Designing a minibinder against a Pseudomonas protegens phage tail protein

Target, the phage tail protein: MADRYYLEVAEDSRVLFRFDNVVNRGSIPDSAKPVSPEVFAKTLERREGVPYLLEDGSIEFKLLSGMTPDERQARMERAWRDNELLRTGGLRDRHRDEAEIGIASTLSDDQYSELLGYIQALRAWPQSEYFPLIEHRPAPPFWLAEQTQ

Starting binder and first baseline: SPKRLVKRAYRKGLSASEAIDIALEYLKENGEDTEKNIAFVYIFADNFYSYMDYYGYDGFFDDDDQ

Backbone model:
Amino acid sequence: MADRYYLEVAEDSRVLFRFDNVVNRGSIPDSAKPVSPEVFAKTLERREGVPYLLEDGSIEFKLLSGMTPDERQARMERAWRDNELLRTGGLRDRHRDEAEIGIASTLSDDQYSELLGYIQALRAWPQSEYFPLIEHRPAPPFWLAEQTQ
Amino acid sequence: SPKRLVKRAYRKGLSASEAIDIALEYLKENGEDTEKNIAFVYIFADNFYSYMDYYGYDGFFDDDDQ
Repeated sequence: MADRYYLEVAEDSRVLFRFDNVVNRGSIPDSAKPVSPEVFAKTLERREGVPYLLEDGSIEFKLLSGMTPDERQARMERAWRDNELLRTGGLRDRHRDEAEIGIASTLSDDQYSELLGYIQALRAWPQSEYFPLIEHRPAPPFWLAEQTQ
Repeated sequence: SPKRLVKRAYRKGLSASEAIDIALEYLKENGEDTEKNIAFVYIFADNFYSYMDYYGYDGFFDDDDQ
């Protein structure tokens, strides 16, 4: 298997389809071009806009032409929410692993309870009447907002 | 199925990431959360959303099959 990852791009270089030869459940079209694992992974990143394959082989995310300001704001806010879910999900999974193997927890019981509440609020955020207004985002627990970057 | 959940999420105006979350929870609930199935969910969701955004909304509503 010489190449694992392929992309199909439109005439304007917008990435339309991704193919993984190990996972793909059908033929990869002849029009799809092989790409490096790094380029393929870049197209899966949770960023604003949609990926374009540039002539130098790099990936650039661009907002779609004709997208309204409201649509752009909603996409940006969903991306923020999704990144927060990834970060908090990692903390939740760590706590569960620590408890399962019986070692000292990184989070206190109260901190873990607050984390779960924040995760639930994040999941519900796109259904809020105030979505996508940034000033109405679910507030993280105080101890989470104080973590060093 | 994960495919149907992704298509429904798109119809409701949810993002690809939200669709992925829903489909991954389905896999976990059914004991089908293998590495291959998880990778498939990510790729399918991004491909479906890309197709719908580029070619428009027509032709991908399963519920129009009456």

Nothing here is measured: the structures are predicted, and each effect on binding reflects how a computer model judges the interface.

Problem 1. Binder L14, in a loop, grazes target R78 and Q127. What does L14→N do?

Solution. The candidate is less likely to bind, by the model, and has no reliable placement on the target. Leucine's faint contacts hardly explain this, though its hydrophobic side chain may help organize the loop. The baseline stands.

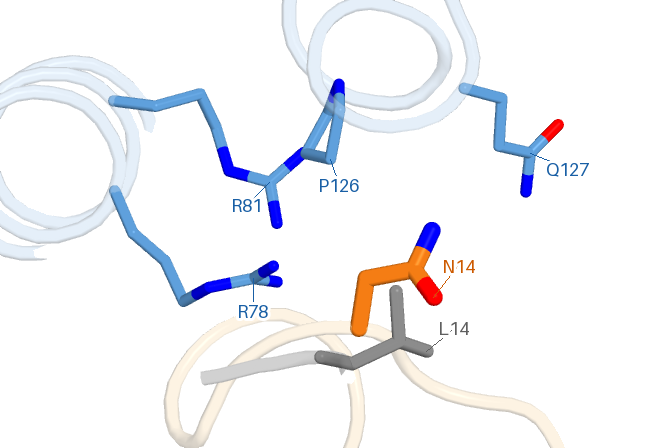
Binder L14→N near target R78, R81, P126 and Q127, with the old side chain gray, the new one orange and target residues blue. In every panel, a dashed line is a polar contact in that particular model; the discussion ignores those that don't recur across predictions.

Problem 2. Binder Y55, on helix 3, lies just within reach of target L16. How does Y55→W fare?

Solution. The model rates binding less likely and cannot settle on a pose. The larger indole ring may not fit where tyrosine does. Y55 stays.

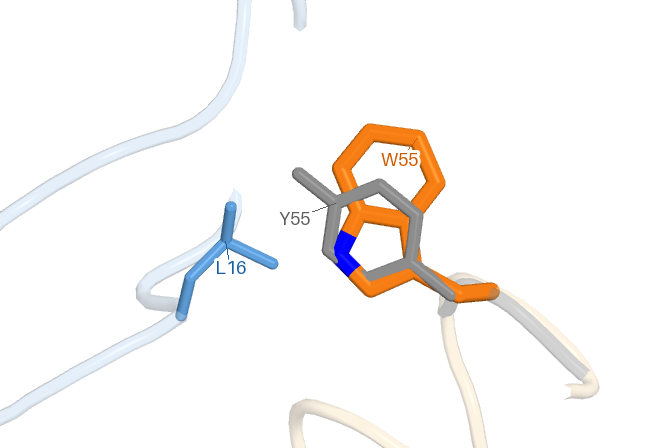
Y55→W near target L16, with the candidate overlaid on the baseline pose.

Problem 3. Binder N47, on helix 3, rests against target F17 and R18 and hydrogen bonds to the R18 backbone. What follows from N47→S?

Solution. Predicted binding becomes less likely, with no dependable pose. Serine is also polar, but is probably too short to reach the same backbone group. N47 is kept.

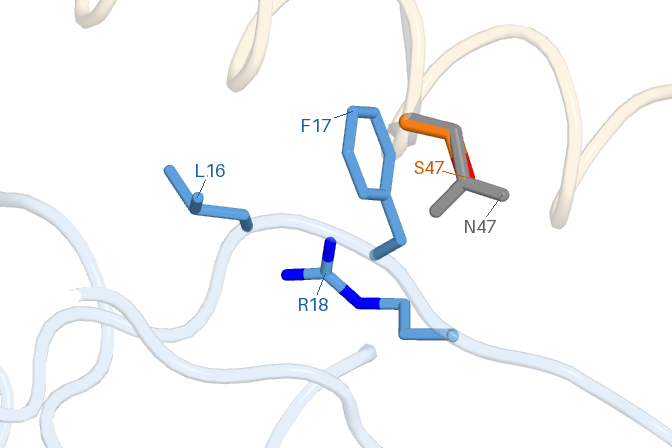
N47→S overlaid on the baseline pose, beside target L16, F17 and R18.

Problem 4. Binder S17, on helix 2, sits against target D82. What happens with S17→R?

Solution. By the model, this candidate is less likely to bind, and it is dropped. Arginine could in principle pair with aspartate, but no convincing complex emerges. The site may lack room for so long a side chain.

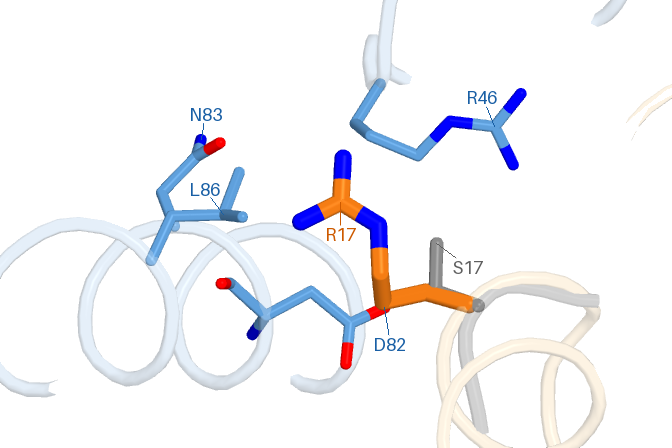
S17→R overlaid on the baseline pose, with target R46, D82, N83 and L86.

Problem 5. Binder D46, on helix 3, contacts target R18 and forms a salt bridge with target R46. What does D46→H do?

Solution. The model finds the candidate far more likely to bind, and it becomes the baseline. Histidine keeps the contact with target R18, adds packing against target L44 and hydrogen bonds to the L44 backbone. The binder shifts, bringing helix 2 onto target R46: binder S17 and I20 lie against it, and binder D21 takes over the salt bridge. A mostly neutral ring probably suits the leucine surface better than a carboxylate, which is costly to remove from water.

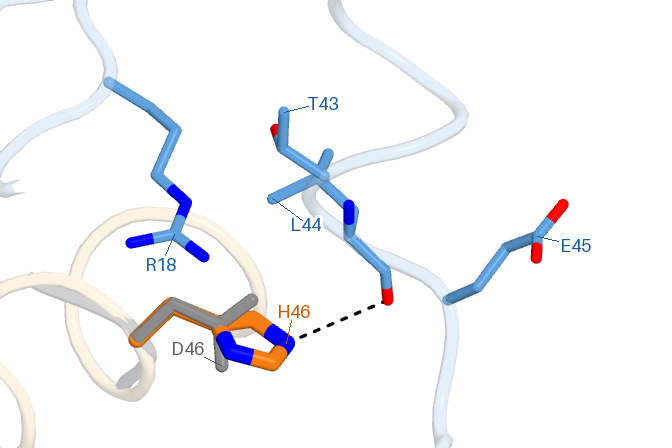
D46→H with target R18, T43, L44 and E45, the earlier binder overlaid on the new pose.

Problem 6. Binder K36, on helix 3, leans on target V23. How does the charge reversal K36→E compare with the H46 baseline?

Solution. Binding is about as likely as before, by the model, so K36 stays. Glutamate only brushes target V23. In the shifted pose, binder S50 gains a hydrogen bond to the target V15 backbone, binder F40 leaves target V23, and binder D53 loses its salt bridge to target R14. These changes may offset one another, or may matter little.

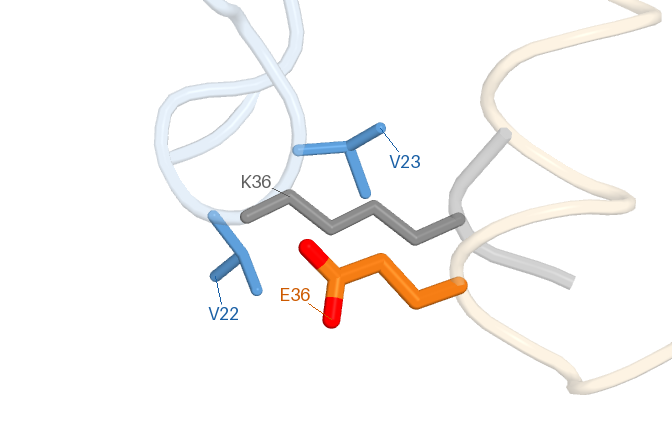
K36→E beside target V22 and V23.

Problem 7. Binder S50, on helix 3, hydrogen bonds to the backbone of target L16. What is the effect of S50→A?

Solution. The candidate is predicted to be less likely to bind and is set aside. Alanine touches target L16 but has no hydroxyl to offer its backbone. A small nonpolar contact apparently cannot replace that hydrogen bond.

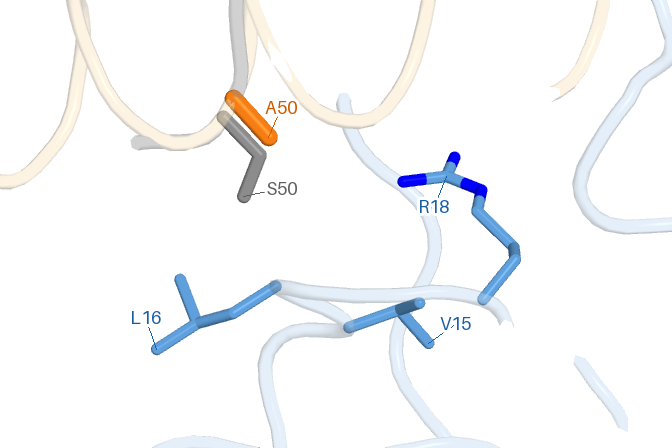
S50→A with target V15, L16 and R18.

Problem 8. Binder L24, on helix 2, makes glancing contact with target R46. How does L24→Q fare?

Solution. Binding is far less likely, by the model, and L24 stays. Glutamine finds no lasting partner on the target, and the pose moves. Binder S50 gains a hydrogen bond to the target V15 backbone, but target R46 loses both the packing of binder I20 and a hydrogen bond from binder Y42. Binder I43 also comes off target R18. Leucine may act indirectly, holding the helices where other residues can reach the target.

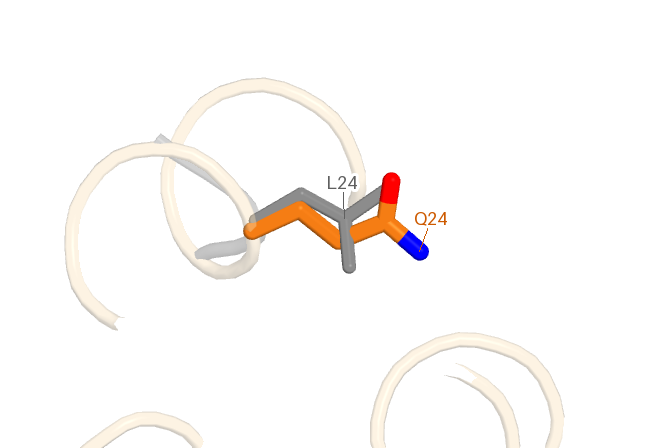
L24→Q, the baseline overlaid on the new pose, with no target residue near enough to draw.

Problem 9. Binder I43, on helix 3, nestles among target R18, D20, V23 and F40. What does I43→L do?

Solution. The model judges this candidate less likely to bind, so I43 remains. Leucine keeps those neighbors and adds target F19, but the binder moves. Binder I20 and Y42 lose their packing and hydrogen bond, respectively, with target R46, and binder H46 loses its bond to the target L44 backbone. Leucine branches differently from isoleucine, and fitting it in probably pulls other contacts out of line.

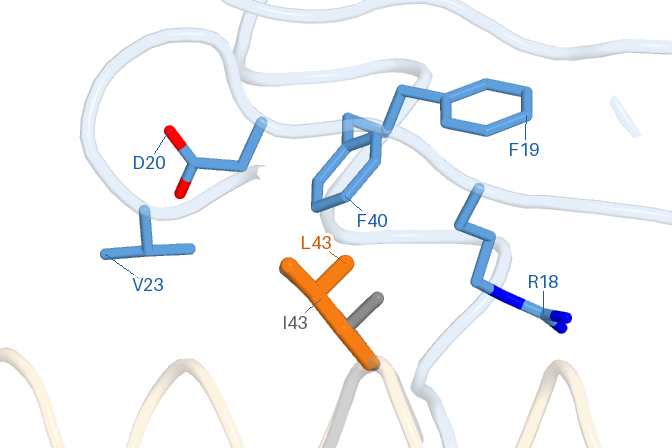
I43→L among target R18, F19, D20, V23 and F40, the baseline overlaid on the new pose.

Problem 10. Binder F60, in a loop, skims target D82. What follows from F60→W?

Solution. The predicted likelihood of binding is essentially unchanged, and the baseline holds. The pose shifts and tryptophan makes no consistent target contact, so its extra surface seems to go unused.

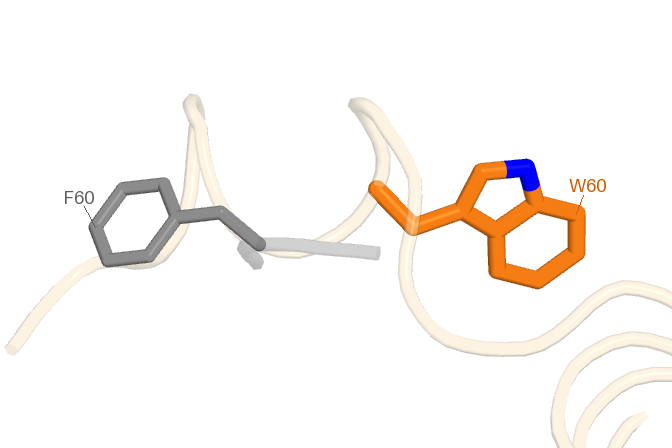
F60→W, the baseline overlaid on the new pose, with no target residue in drawing range.

Problem 11. Binder E18, on helix 2, has no stable target contact in the baseline. What happens with E18→F?

Solution. This substitution makes binding less likely, by the model, and is not kept. Phenylalanine finds no regular partner either. As the pose moves, binder I20 leaves target R46, binder H46 loses its bond to the target L44 backbone, and binder D53 loses its salt bridge to target R14. Direct contacts do not explain the movement.

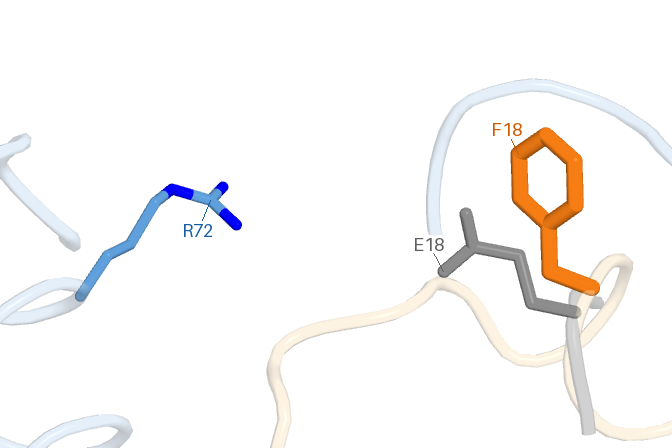
E18→F near target R72.

Problem 12. Binder D53, on helix 3, forms a salt bridge with target R14. How does D53→Y fare?

Solution. By the model, the candidate is far less likely to bind, so D53 stays. Tyrosine lies against target L64 and M67, and its backbone hydrogen bonds to target R75. The salt bridge is gone, and the shift takes binder Y54 off target A10. The new packing apparently cannot make up for the lost charge and altered pose.

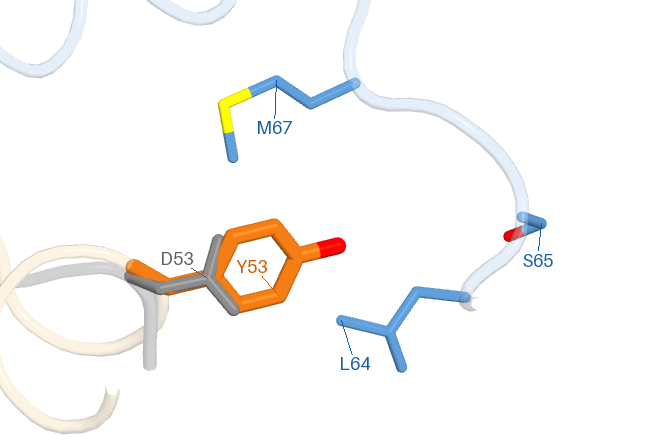
D53→Y with target L64, S65 and M67, the baseline overlaid on the new pose.

Problem 13. Binder I43, on helix 3, meets target R18, D20, V23 and F40. What does I43→N do?

Solution. Modelled binding becomes far less likely, and no trustworthy pose is found. A polar amide is probably a poor match for the nonpolar surfaces of target V23 and F40. Together with the leucine result, this suggests that the site needs both hydrophobicity and a particular shape. I43 is retained.

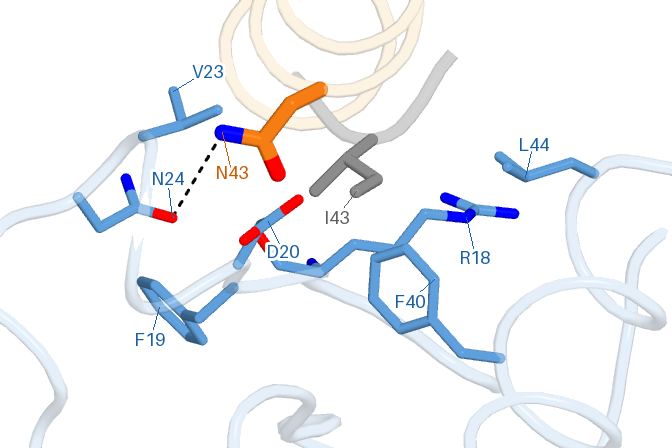
I43→N among target R18, F19, D20, V23, N24, F40 and L44.

Problem 14. Binder D53, on helix 3, pairs with target R14. What is the effect of D53→A?

Solution. The model calls binding far less likely, and the baseline stands. Alanine scarcely reaches target R14, and the shifted binder loses I20's contact with target R46 and H46's bond to the target L44 backbone. Since small and large neutral replacements both do badly, the missing charge is a plausible cause. The salt bridge alone may not explain it, because K36→E loses that bridge without a clear penalty.

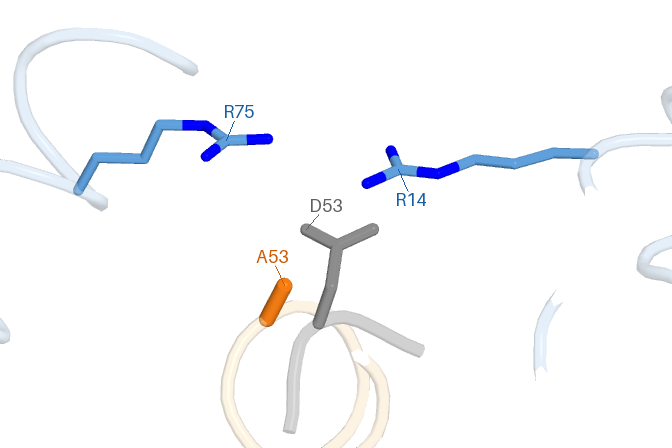
D53→A near target R14 and R75.

Problem 15. Binder Y49, on helix 3, has no persistent contact with the target. What follows from Y49→W?

Solution. Candidate and baseline are about equally likely to bind, by the model. The pose moves, but tryptophan engages the target no more steadily than tyrosine, which suggests that either ring is tolerated. Y49 stays.

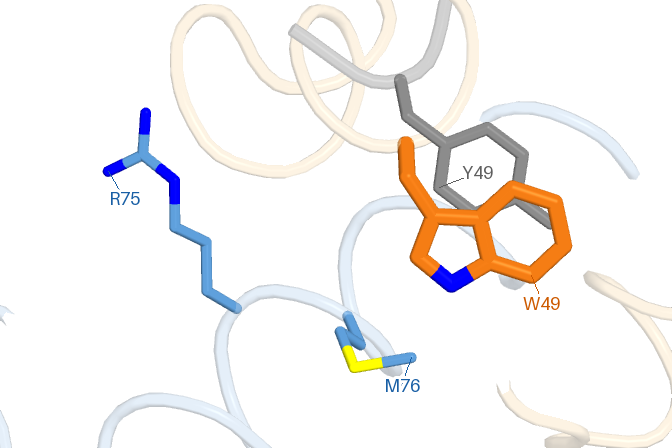
Y49→W near target R75 and M76.

Problem 16. Binder Y51, on helix 3, rests on target F17. How does Y51→V fare?

Solution. Binding is predicted to be less likely, so Y51 is kept. Valine still touches target F17, but in the altered pose binder S50 gains a hydrogen bond to the target V15 backbone and binder D53 loses its salt bridge to target R14. Valine probably covers the phenyl ring less well than tyrosine, and it is also a poor helix former.

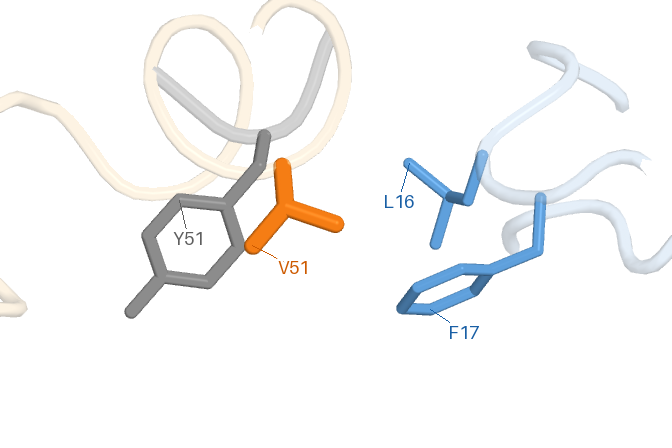
Y51→V beside target L16 and F17.

Problem 17. Binder H46, on helix 3, lies against target R18 and L44 and hydrogen bonds to the L44 backbone. What happens with H46→L?

Solution. The candidate is more likely to bind, by the model, and becomes the baseline. Leucine keeps both packing partners without the hydrogen bond, while the pose shifts and binder S17 no longer packs against target R46. Across aspartate, histidine and leucine, the predictions improve as the side chain grows less polar. Nonpolar contact with target L44 and the stem of target R18 thus seems to matter more here than a polar bond.

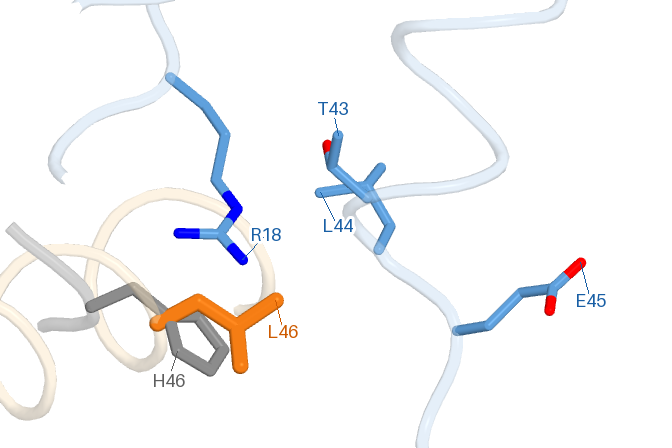
H46→L with target R18, T43, L44 and E45.

Problem 18. In the L46 baseline, binder D53 on helix 3 only brushes target R14 and R75. What does D53→Y do in this setting?

Solution. The model rates the candidate less likely to bind, and D53 stays. Tyrosine again settles against target L64 and M67, and in the shifted pose binder N47 gains packing with target R18. Even without a firm salt bridge, aspartate may help by placing negative charge near these arginines.

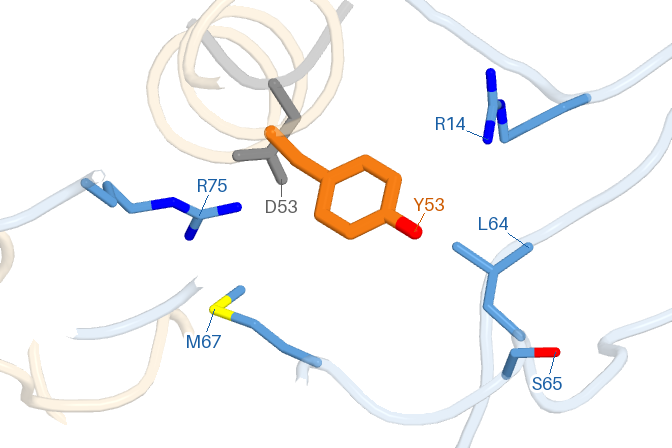
D53→Y with target R14, L64, S65, M67 and R75.

The best design overall differs from the start only by D46→L, reached by way of histidine. By the model it is far more likely to bind than the starting binder, and its interface is predicted with moderate confidence.

Final binder: SPKRLVKRAYRKGLSASEAIDIALEYLKENGEDTEKNIAFVYIFALNFYSYMDYYGYDGFFDDDDQ

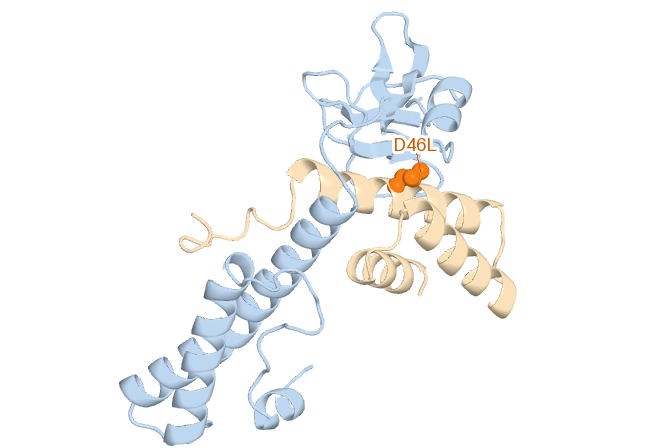
The final complex, with the target pale blue, the binder pale orange and the side chain from D46→L as orange spheres.

The predictions favor a binder that lays helix 3 along target L16 to R18 and against target F40 and L44. They prefer a nonpolar side chain at binder position 46, with leucine the best tried, and isoleucine at position 43. Binder N47 and S50 supply polar groups that reach the backbone of target R18 and L16. Aromatic side chains cover the neighboring surface, with binder Y51 and Y55 on target F17, and the unvaried Y54 on target A10, R14 and L16.

The predictions also favor surrounding target R46 with hydrogen bonds from binder S17 and Y42, packing from binder I20 and the negative charge of binder D21. Binder L14, E18, L24 and the acidic D53 appear worth keeping despite little direct contact. The model disfavors aspartate at binder position 46, polar amides at 14, 24 or 43, neutral replacements at 53, shorter side chains at 47, 50 or 51, and added bulk at 17 or 55.